Target, a carrier domain-containing protein from unclassified Acidobacteriota: MISDVKAKIKEFIMTEVSPDLHLERIDDRESLVESGIMDSLGVLKIMAFLDEAFGVDLSSGEIKLENFKDVQTICDLVEKERAS

Starting antibody Fv: VH: DVQLQESGPSLVKPSQTLSLTCSVTGDTKDALFWSWIRKFPGNRLEYMGYVLNSGRTKYNPSLKSRISITRDTSKNQYYLDLNSVTTEDTATYYCANNTVGYWGQGTLVTVSA VL: DIVLTQSPATLSVTPGNSVSLSCRASQSVFILFHWYQQKSHESPRLLIKFVNELASGIPSRFSGSGSGTDFTLSINSVETEDFGMYFCQQFNIVPFTFGGGTKLEIK

Structure prediction before any mutation:
Amino acid sequence: MISDVKAKIKEFIMTEVSPDLHLERIDDRESLVESGIMDSLGVLKIMAFLDEAFGVDLSSGEIKLENFKDVQTICDLVEKERAS
Amino acid sequence: DVQLQESGPSLVKPSQTLSLTCSVTGDTKDALFWSWIRKFPGNRLEYMGYVLNSGRTKYNPSLKSRISITRDTSKNQYYLDLNSVTTEDTATYYCANNTVGYWGQGTLVTVSA
Amino acid sequence: DIVLTQSPATLSVTPGNSVSLSCRASQSVFILFHWYQQKSHESPRLLIKFVNELASGIPSRFSGSGSGTDFTLSINSVETEDFGMYFCQQFNIVPFTFGGGTKLEIK
């Protein structure tokens, strides 16, 4: 099974959302928006990725900016939606 | 920038399948949702659906059994098939990428006997 | 389906004056919300992306604001080239939907 959803989210952010920042790592609680790692386009890319990679369709529910504040929060959202 | 161009028939008979092609050129780095949108007489816009780079699709439920959107990455094209058309499907059809907001020029398709 | 209600349906303005166009959503659409302009015989053009971000090549007299269910497109000092149709779009919840449009016309 997927052993680390968090690791896949971090890799996607570093390679597809903010490749120009040349990040080598992202801490679990590092702010994605305030640090400049992720913008509005980045949020859309993350939503598409979560659907493609984990089958989590966020377009069927209410989404708030705070759901994307850091990697831990995104991971928690994925786990919550998969448990439903 | 992304450039999109629709091609296909301008006249289709009722009960037939409407088939359109969208040809894509330019930088697709940030483009995620390859969409079909139509504009009815009277300026009403309807989002028909999209295909992702992976081939995964989402469709407007109002079109669910009639619509298919597919992609050929080797040709930089994606396609709309709309089955069993009626005169109510007469519209200007656009291909568009919703992520970056670029639209094709649109093609008027008339469904008439 | 999320209904986007644009008002007014038609807005008459003298060039040089400022206007605001309203789009209200039947439920929250987060930040996945765009404004488009469409002139006669042209394709829609992205004006404001993600509620308040000015699209590339769009004059700074255009701005967007709002949150939740209430969104506003503002045009400071309308120019003659601004006349045409304006549409809002949400792409948060499938099916994605558009507003009915506001026609901006010369007074």

The site is a largely helical face of the target. Leu41, Val43, Leu44, Met47 and Ala48 form a nonpolar stretch, with Ile63, Leu65 and Phe68 alongside. Ser40, Lys45, Asp51, Glu52 and Asp57 provide polar and charged groups. Residues are numbered sequentially along each chain, not by an antibody scheme, and those marked heavy or light belong to the binder. All structures and effects on binding described here come from computation rather than measurement.

The first variant, light I31R, is strongly disfavored by the calculation. In CDR-L1, light Ile31 rests against target Ser40, and with arginine there the complex cannot be modelled reliably. A long, charged side chain may fit poorly where a compact nonpolar one sits.

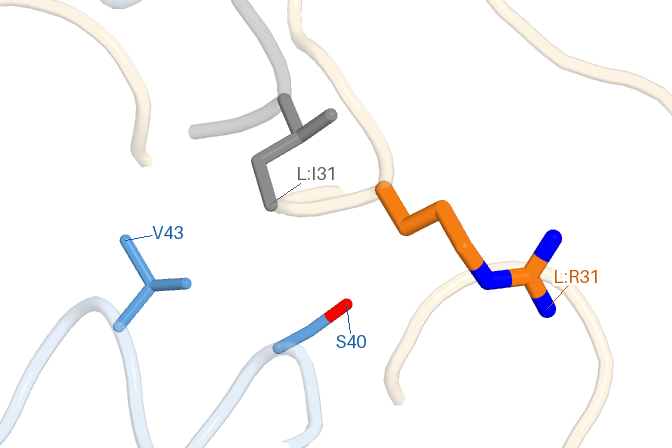
Light I31R near target Ser40 and Val43, with the old side chain in gray, the new one in orange and target residues in blue. Throughout, dashed lines are the polar contacts of just the one model drawn; the text goes by what most predictions agree on, which may be fewer bonds.

With heavy K58Y, predicted affinity is much lower than for the starting design. Heavy Lys58, in CDR-H2, forms a salt bridge with target Asp57. Tyrosine cannot supply that positive charge, a likely cause, although the variant's placement is too uncertain to confirm it.

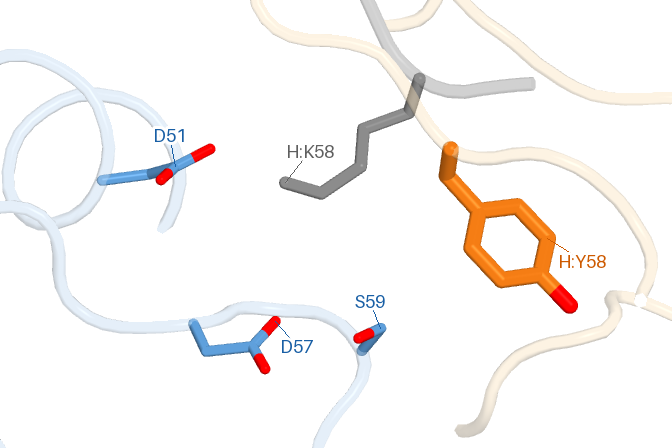
Heavy K58Y with target Asp51, Asp57 and Ser59.

Light F50H also falls far below the starting design in the calculation. Light Phe50, in CDR-L2, covers target Ser40, Leu41 and Leu44. The histidine variant has no dependable binding geometry, and its smaller, more polar ring is probably a poor partner for the leucines.

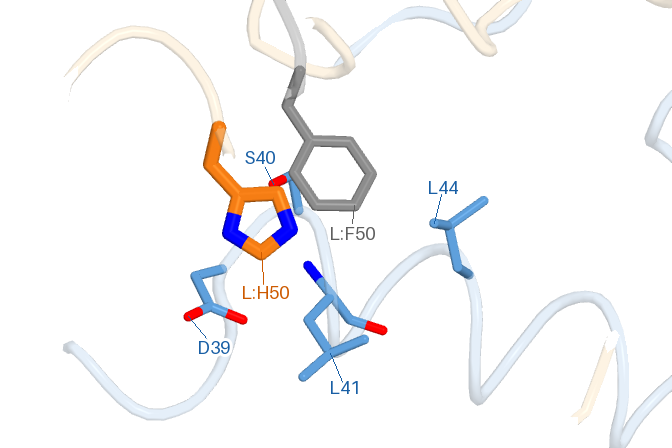
Light F50H with target Asp39, Ser40, Leu41 and Leu44.

Light L32F raises predicted affinity sharply and becomes the best design so far. Leucine at this CDR-L1 position contacts target Met47, while phenylalanine keeps that contact and also reaches Leu44. The broader ring seems to cover more of the helix's nonpolar face.

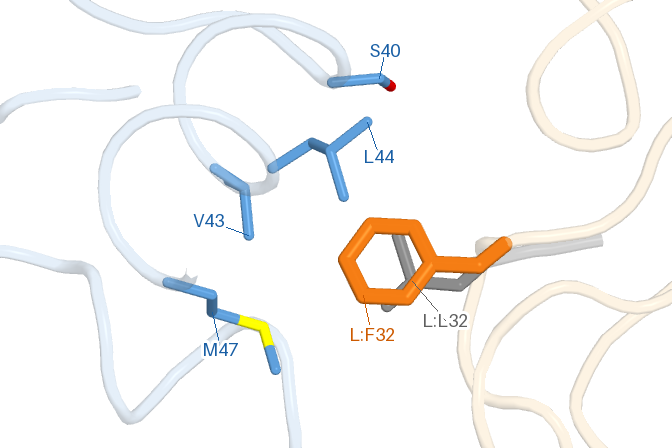
Light L32F with target Ser40, Val43, Leu44 and Met47.

Added to that design, heavy L52R/T99S is favored by the calculation, and both mutations are carried forward. Heavy Leu52 lies against target Glu52 without answering its charge. Arginine forms salt bridges with Asp51 and Glu52, and meets Ala48, hydrogen bonding to its backbone. In CDR-H3, heavy Thr99 contacts Leu44, whereas serine only grazes Leu41 and Leu44. Charge complementarity is a plausible source of the gain, but neither mutation is tested alone.

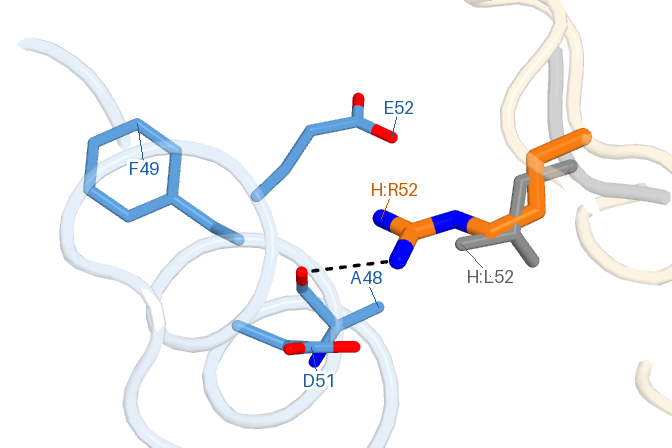
Heavy L52R with target Ala48, Phe49, Asp51 and Glu52.

Predicted affinity drops far below the best design so far with light E53L/F91T. Leucine cannot make the hydrogen bond from light Glu53 to target Ser40, and threonine lacks the ring that light Phe91, in CDR-L3, sets against Leu44. The modelled complex is unreliable, and either loss could be responsible.

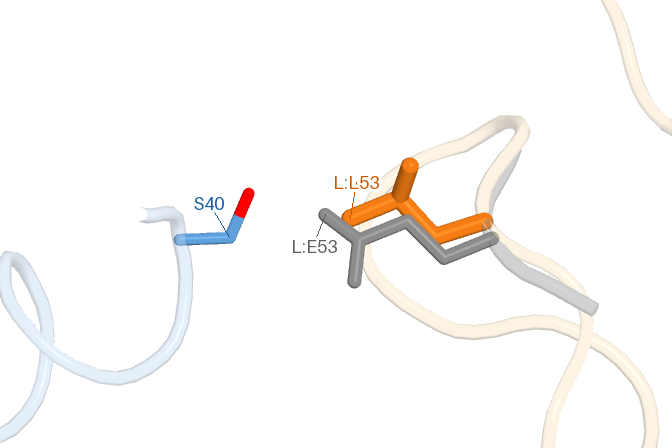
Light E53L near target Ser40, with the variant overlaid on the earlier design's pose.

The calculation heavily disfavors heavy S99K/light F32T. Lysine brings a charge to a position at the edge of target Leu41 and Leu44. Threonine removes the light Phe32 ring, which now spans Val43, Leu44 and Met47. Both changes appear ill suited to a nonpolar surface, but no trustworthy structure emerges and their effects cannot be separated.

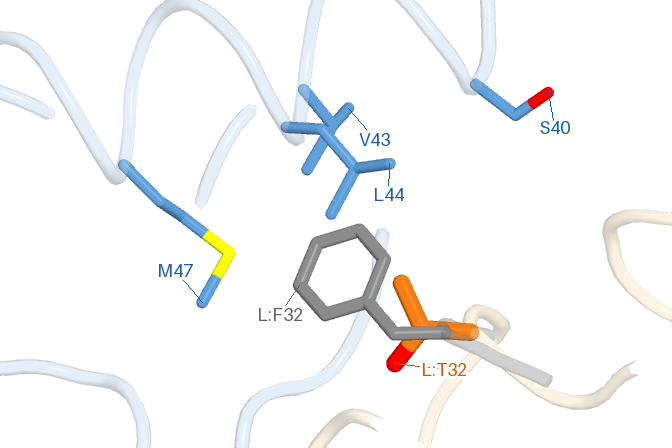
Light F32T with target Ser40, Val43, Leu44 and Met47.

Light F50H, now made in the best design so far, again gives much lower predicted affinity. The phenylalanine's contacts with target Ser40, Leu41 and Leu44 give way to an uncertain arrangement. The gains elsewhere apparently do not make this ring dispensable.

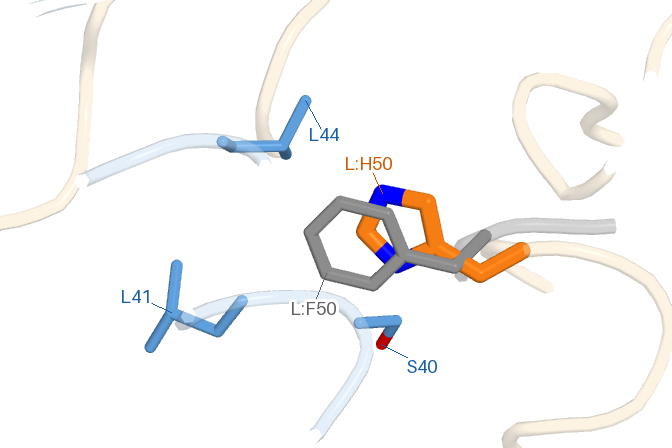
Light F50H with target Ser40, Leu41 and Leu44.

Heavy L32I leaves predicted affinity about the same and is not kept. At this CDR-H1 position, leucine and isoleucine both lie against target Leu44 and Lys45. Their matching size and nonpolar character seem to matter more than where they branch.

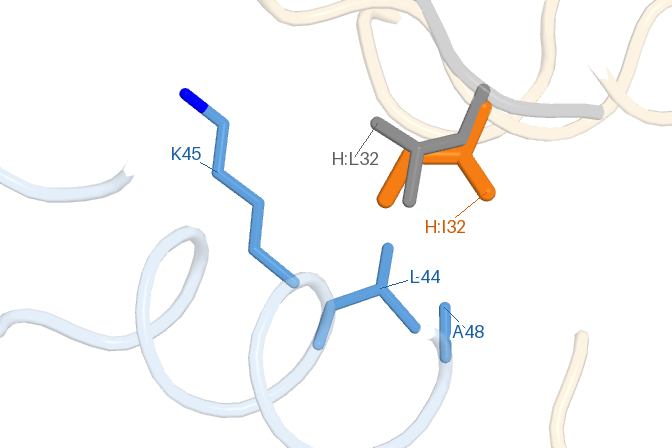
Heavy L32I with target Leu44, Lys45 and Ala48.

For heavy L32R/light F50Y, predicted affinity is far lower. Arginine replaces the leucine beside target Leu44 and Lys45, where it could repel the lysine. Tyrosine adds a hydroxyl to the ring that covers Ser40, Leu41 and Leu44. With no reliable model of the pair, the cost cannot be assigned to either.

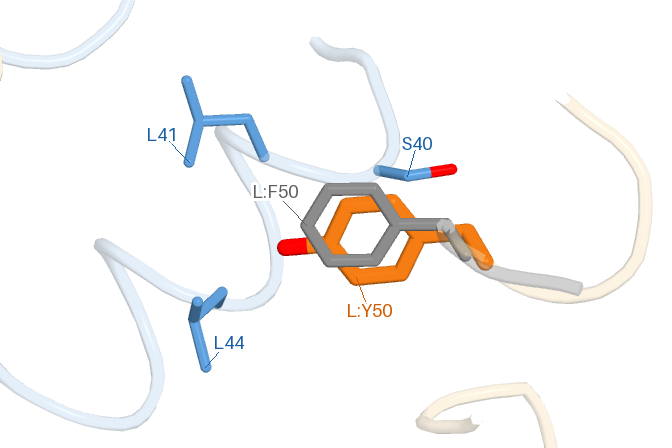
Light F50Y near target Ser40, Leu41 and Leu44, with the variant overlaid on the earlier design's pose.

Heavy D30F is disfavored by a wide margin in the calculation. Heavy Asp30, in CDR-H1, touches target Leu41 and forms a salt bridge with Lys45. Phenylalanine instead lies against Phe12, Glu16, Lys45 and Ala48, and the binder shifts. Heavy Lys29 gains a salt bridge with Glu16, but heavy Phe33 leaves Leu44 and heavy Arg52 loses its hydrogen bond to the Ala48 backbone. The new contacts apparently do not repay the lost charge pair and the displacement.

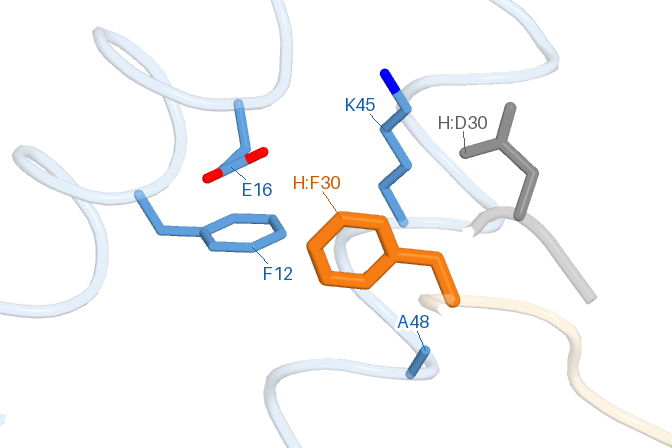
Heavy D30F with target Phe12, Glu16, Lys45 and Ala48, the old binder overlaid on the new pose.

Heavy R56K/light F50E brings a large fall in predicted affinity. In CDR-H2, lysine preserves the salt bridge from heavy Arg56 to target Asp51, but not the hydrogen bond to its backbone. Light Glu50 hydrogen bonds to Ser40, yet gives up Leu41 and Leu44 and sits near the like charge of Asp39. The binder moves, and heavy Arg52 loses its hydrogen bond to Ala48. The result is consistent with a need for a nonpolar ring at light 50, though the lysine may contribute.

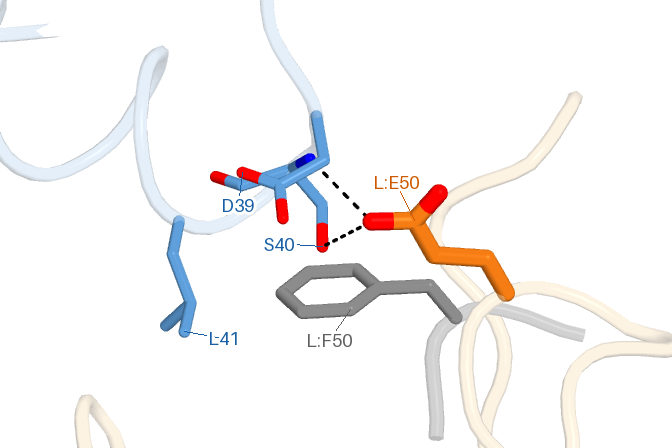
Light F50E with target Asp39, Ser40 and Leu41, the old binder overlaid on the new pose.

The calculation strongly disfavors light F30W. Light Phe30, in CDR-L1, nestles among target Val43, Met47, Ile63, Lys64, Leu65 and Phe68. Tryptophan keeps all but Met47, while light Ile31 loses touch with Leu65. Such modest differences do not explain so large a drop, though the bigger ring may fit less well.

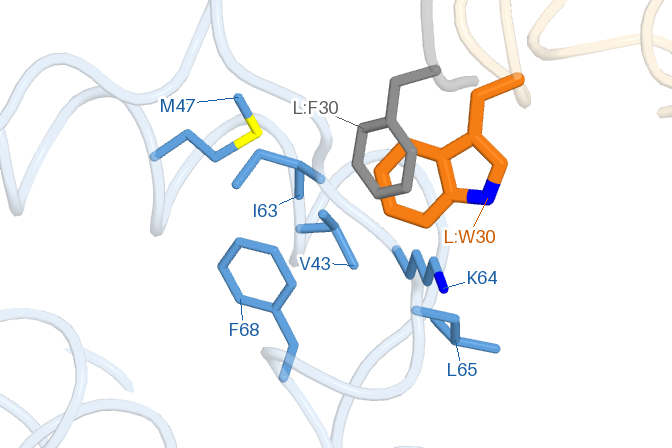
Light F30W with target Val43, Met47, Ile63, Lys64, Leu65 and Phe68.

Predicted affinity is higher with light N92L, which joins the best design so far. In CDR-L3, asparagine only brushes target Ser59, whereas leucine sits firmly against it. A nonpolar side chain may be easier to bury here than an amide. Light Ile31 loses its Leu65 contact in this variant too, so that contact appears expendable.

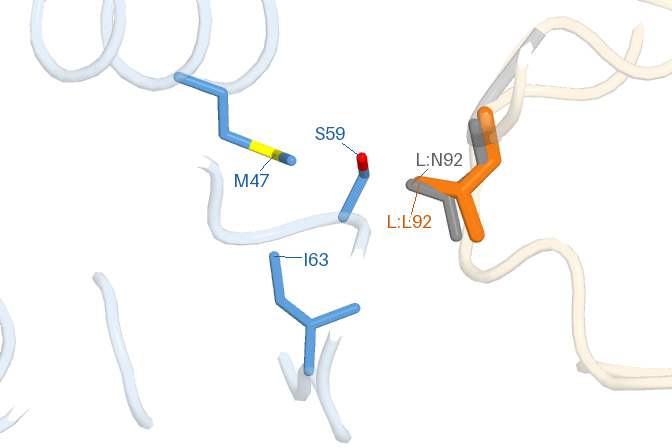
Light N92L with target Met47, Ser59 and Ile63.

Against this updated design, heavy R52Q/light F30Y has much lower predicted affinity. Glutamine lacks the charge that pairs heavy Arg52 with target Asp51 and Glu52. Tyrosine adds a polar group to the ring that sits among Val43, Ile63, Leu65 and Phe68. Either could be costly, and the binder's position is too doubtful to say which.

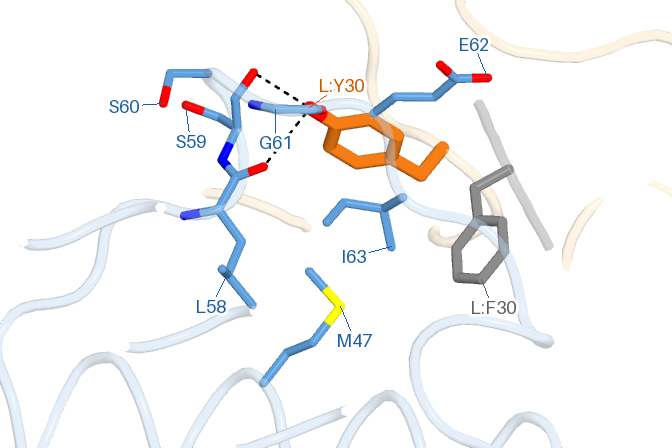
Light F30Y with target Met47 and the stretch from Leu58 to Ile63.

Heavy L32F is markedly disfavored by the calculation. Leucine contacts target Leu44 and Lys45, while phenylalanine keeps Lys45 but trades Leu44 for Ala48. Heavy Arg52 also loses its hydrogen bond to the Ala48 backbone. Since isoleucine is tolerated, this position seems to suit a medium aliphatic side chain better than a ring.

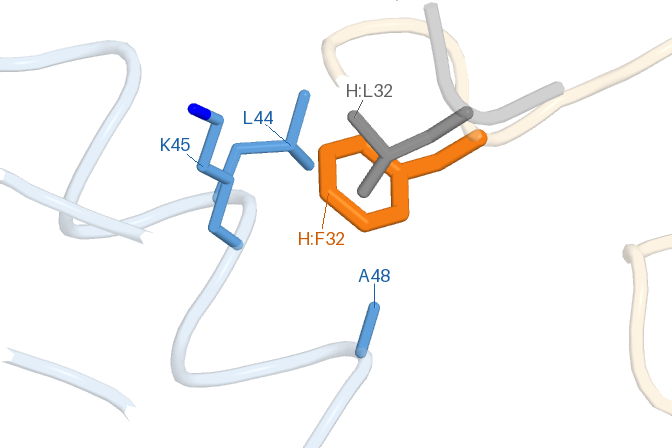
Heavy L32F with target Leu44, Lys45 and Ala48.

The best design overall carries heavy L52R/T99S and light L32F/N92L. Its interface is modelled with confidence, and its predicted affinity is far higher than at the start.

Final design: VH: DVQLQESGPSLVKPSQTLSLTCSVTGDTKDALFWSWIRKFPGNRLEYMGYVRNSGRTKYNPSLKSRISITRDTSKNQYYLDLNSVTTEDTATYYCANNSVGYWGQGTLVTVSA VL: DIVLTQSPATLSVTPGNSVSLSCRASQSVFIFFHWYQQKSHESPRLLIKFVNELASGIPSRFSGSGSGTDFTLSINSVETEDFGMYFCQQFLIVPFTFGGGTKLEIK

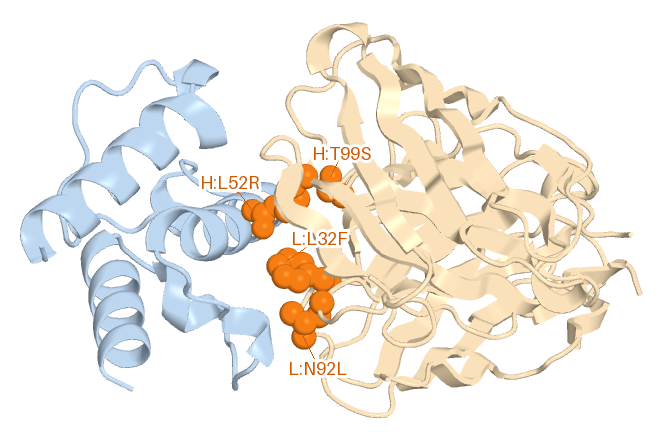
The whole final complex, with the target in pale blue, the binder in pale orange and side chains that differ from the start as orange spheres.

For this target, the predictions favor a nonpolar center around Leu44, bordered by matched charges. Phenylalanine suits light 32 over Val43, Leu44 and Met47, light 50 over Leu41 and Leu44, and light 30 against Ile63, Leu65 and Phe68. Heavy Phe33 and light Phe91 also cover Leu44, though neither is tested alone. Leucine or isoleucine fits heavy 32, isoleucine fits light 31, and leucine fits light 92 beside Ser59.

At the border, the favored design sets heavy Asp30 against Lys45 and heavy Lys58 against Asp57. With support only from paired mutations, it also uses heavy Arg52 and Arg56 at the acidic Asp51 and Glu52 patch, and light Glu53 to hydrogen bond with Ser40. The predictions argue against polar or charged replacements in the nonpolar center, aromatic replacements for the salt bridges, and extra bulk at heavy 32 or light 30.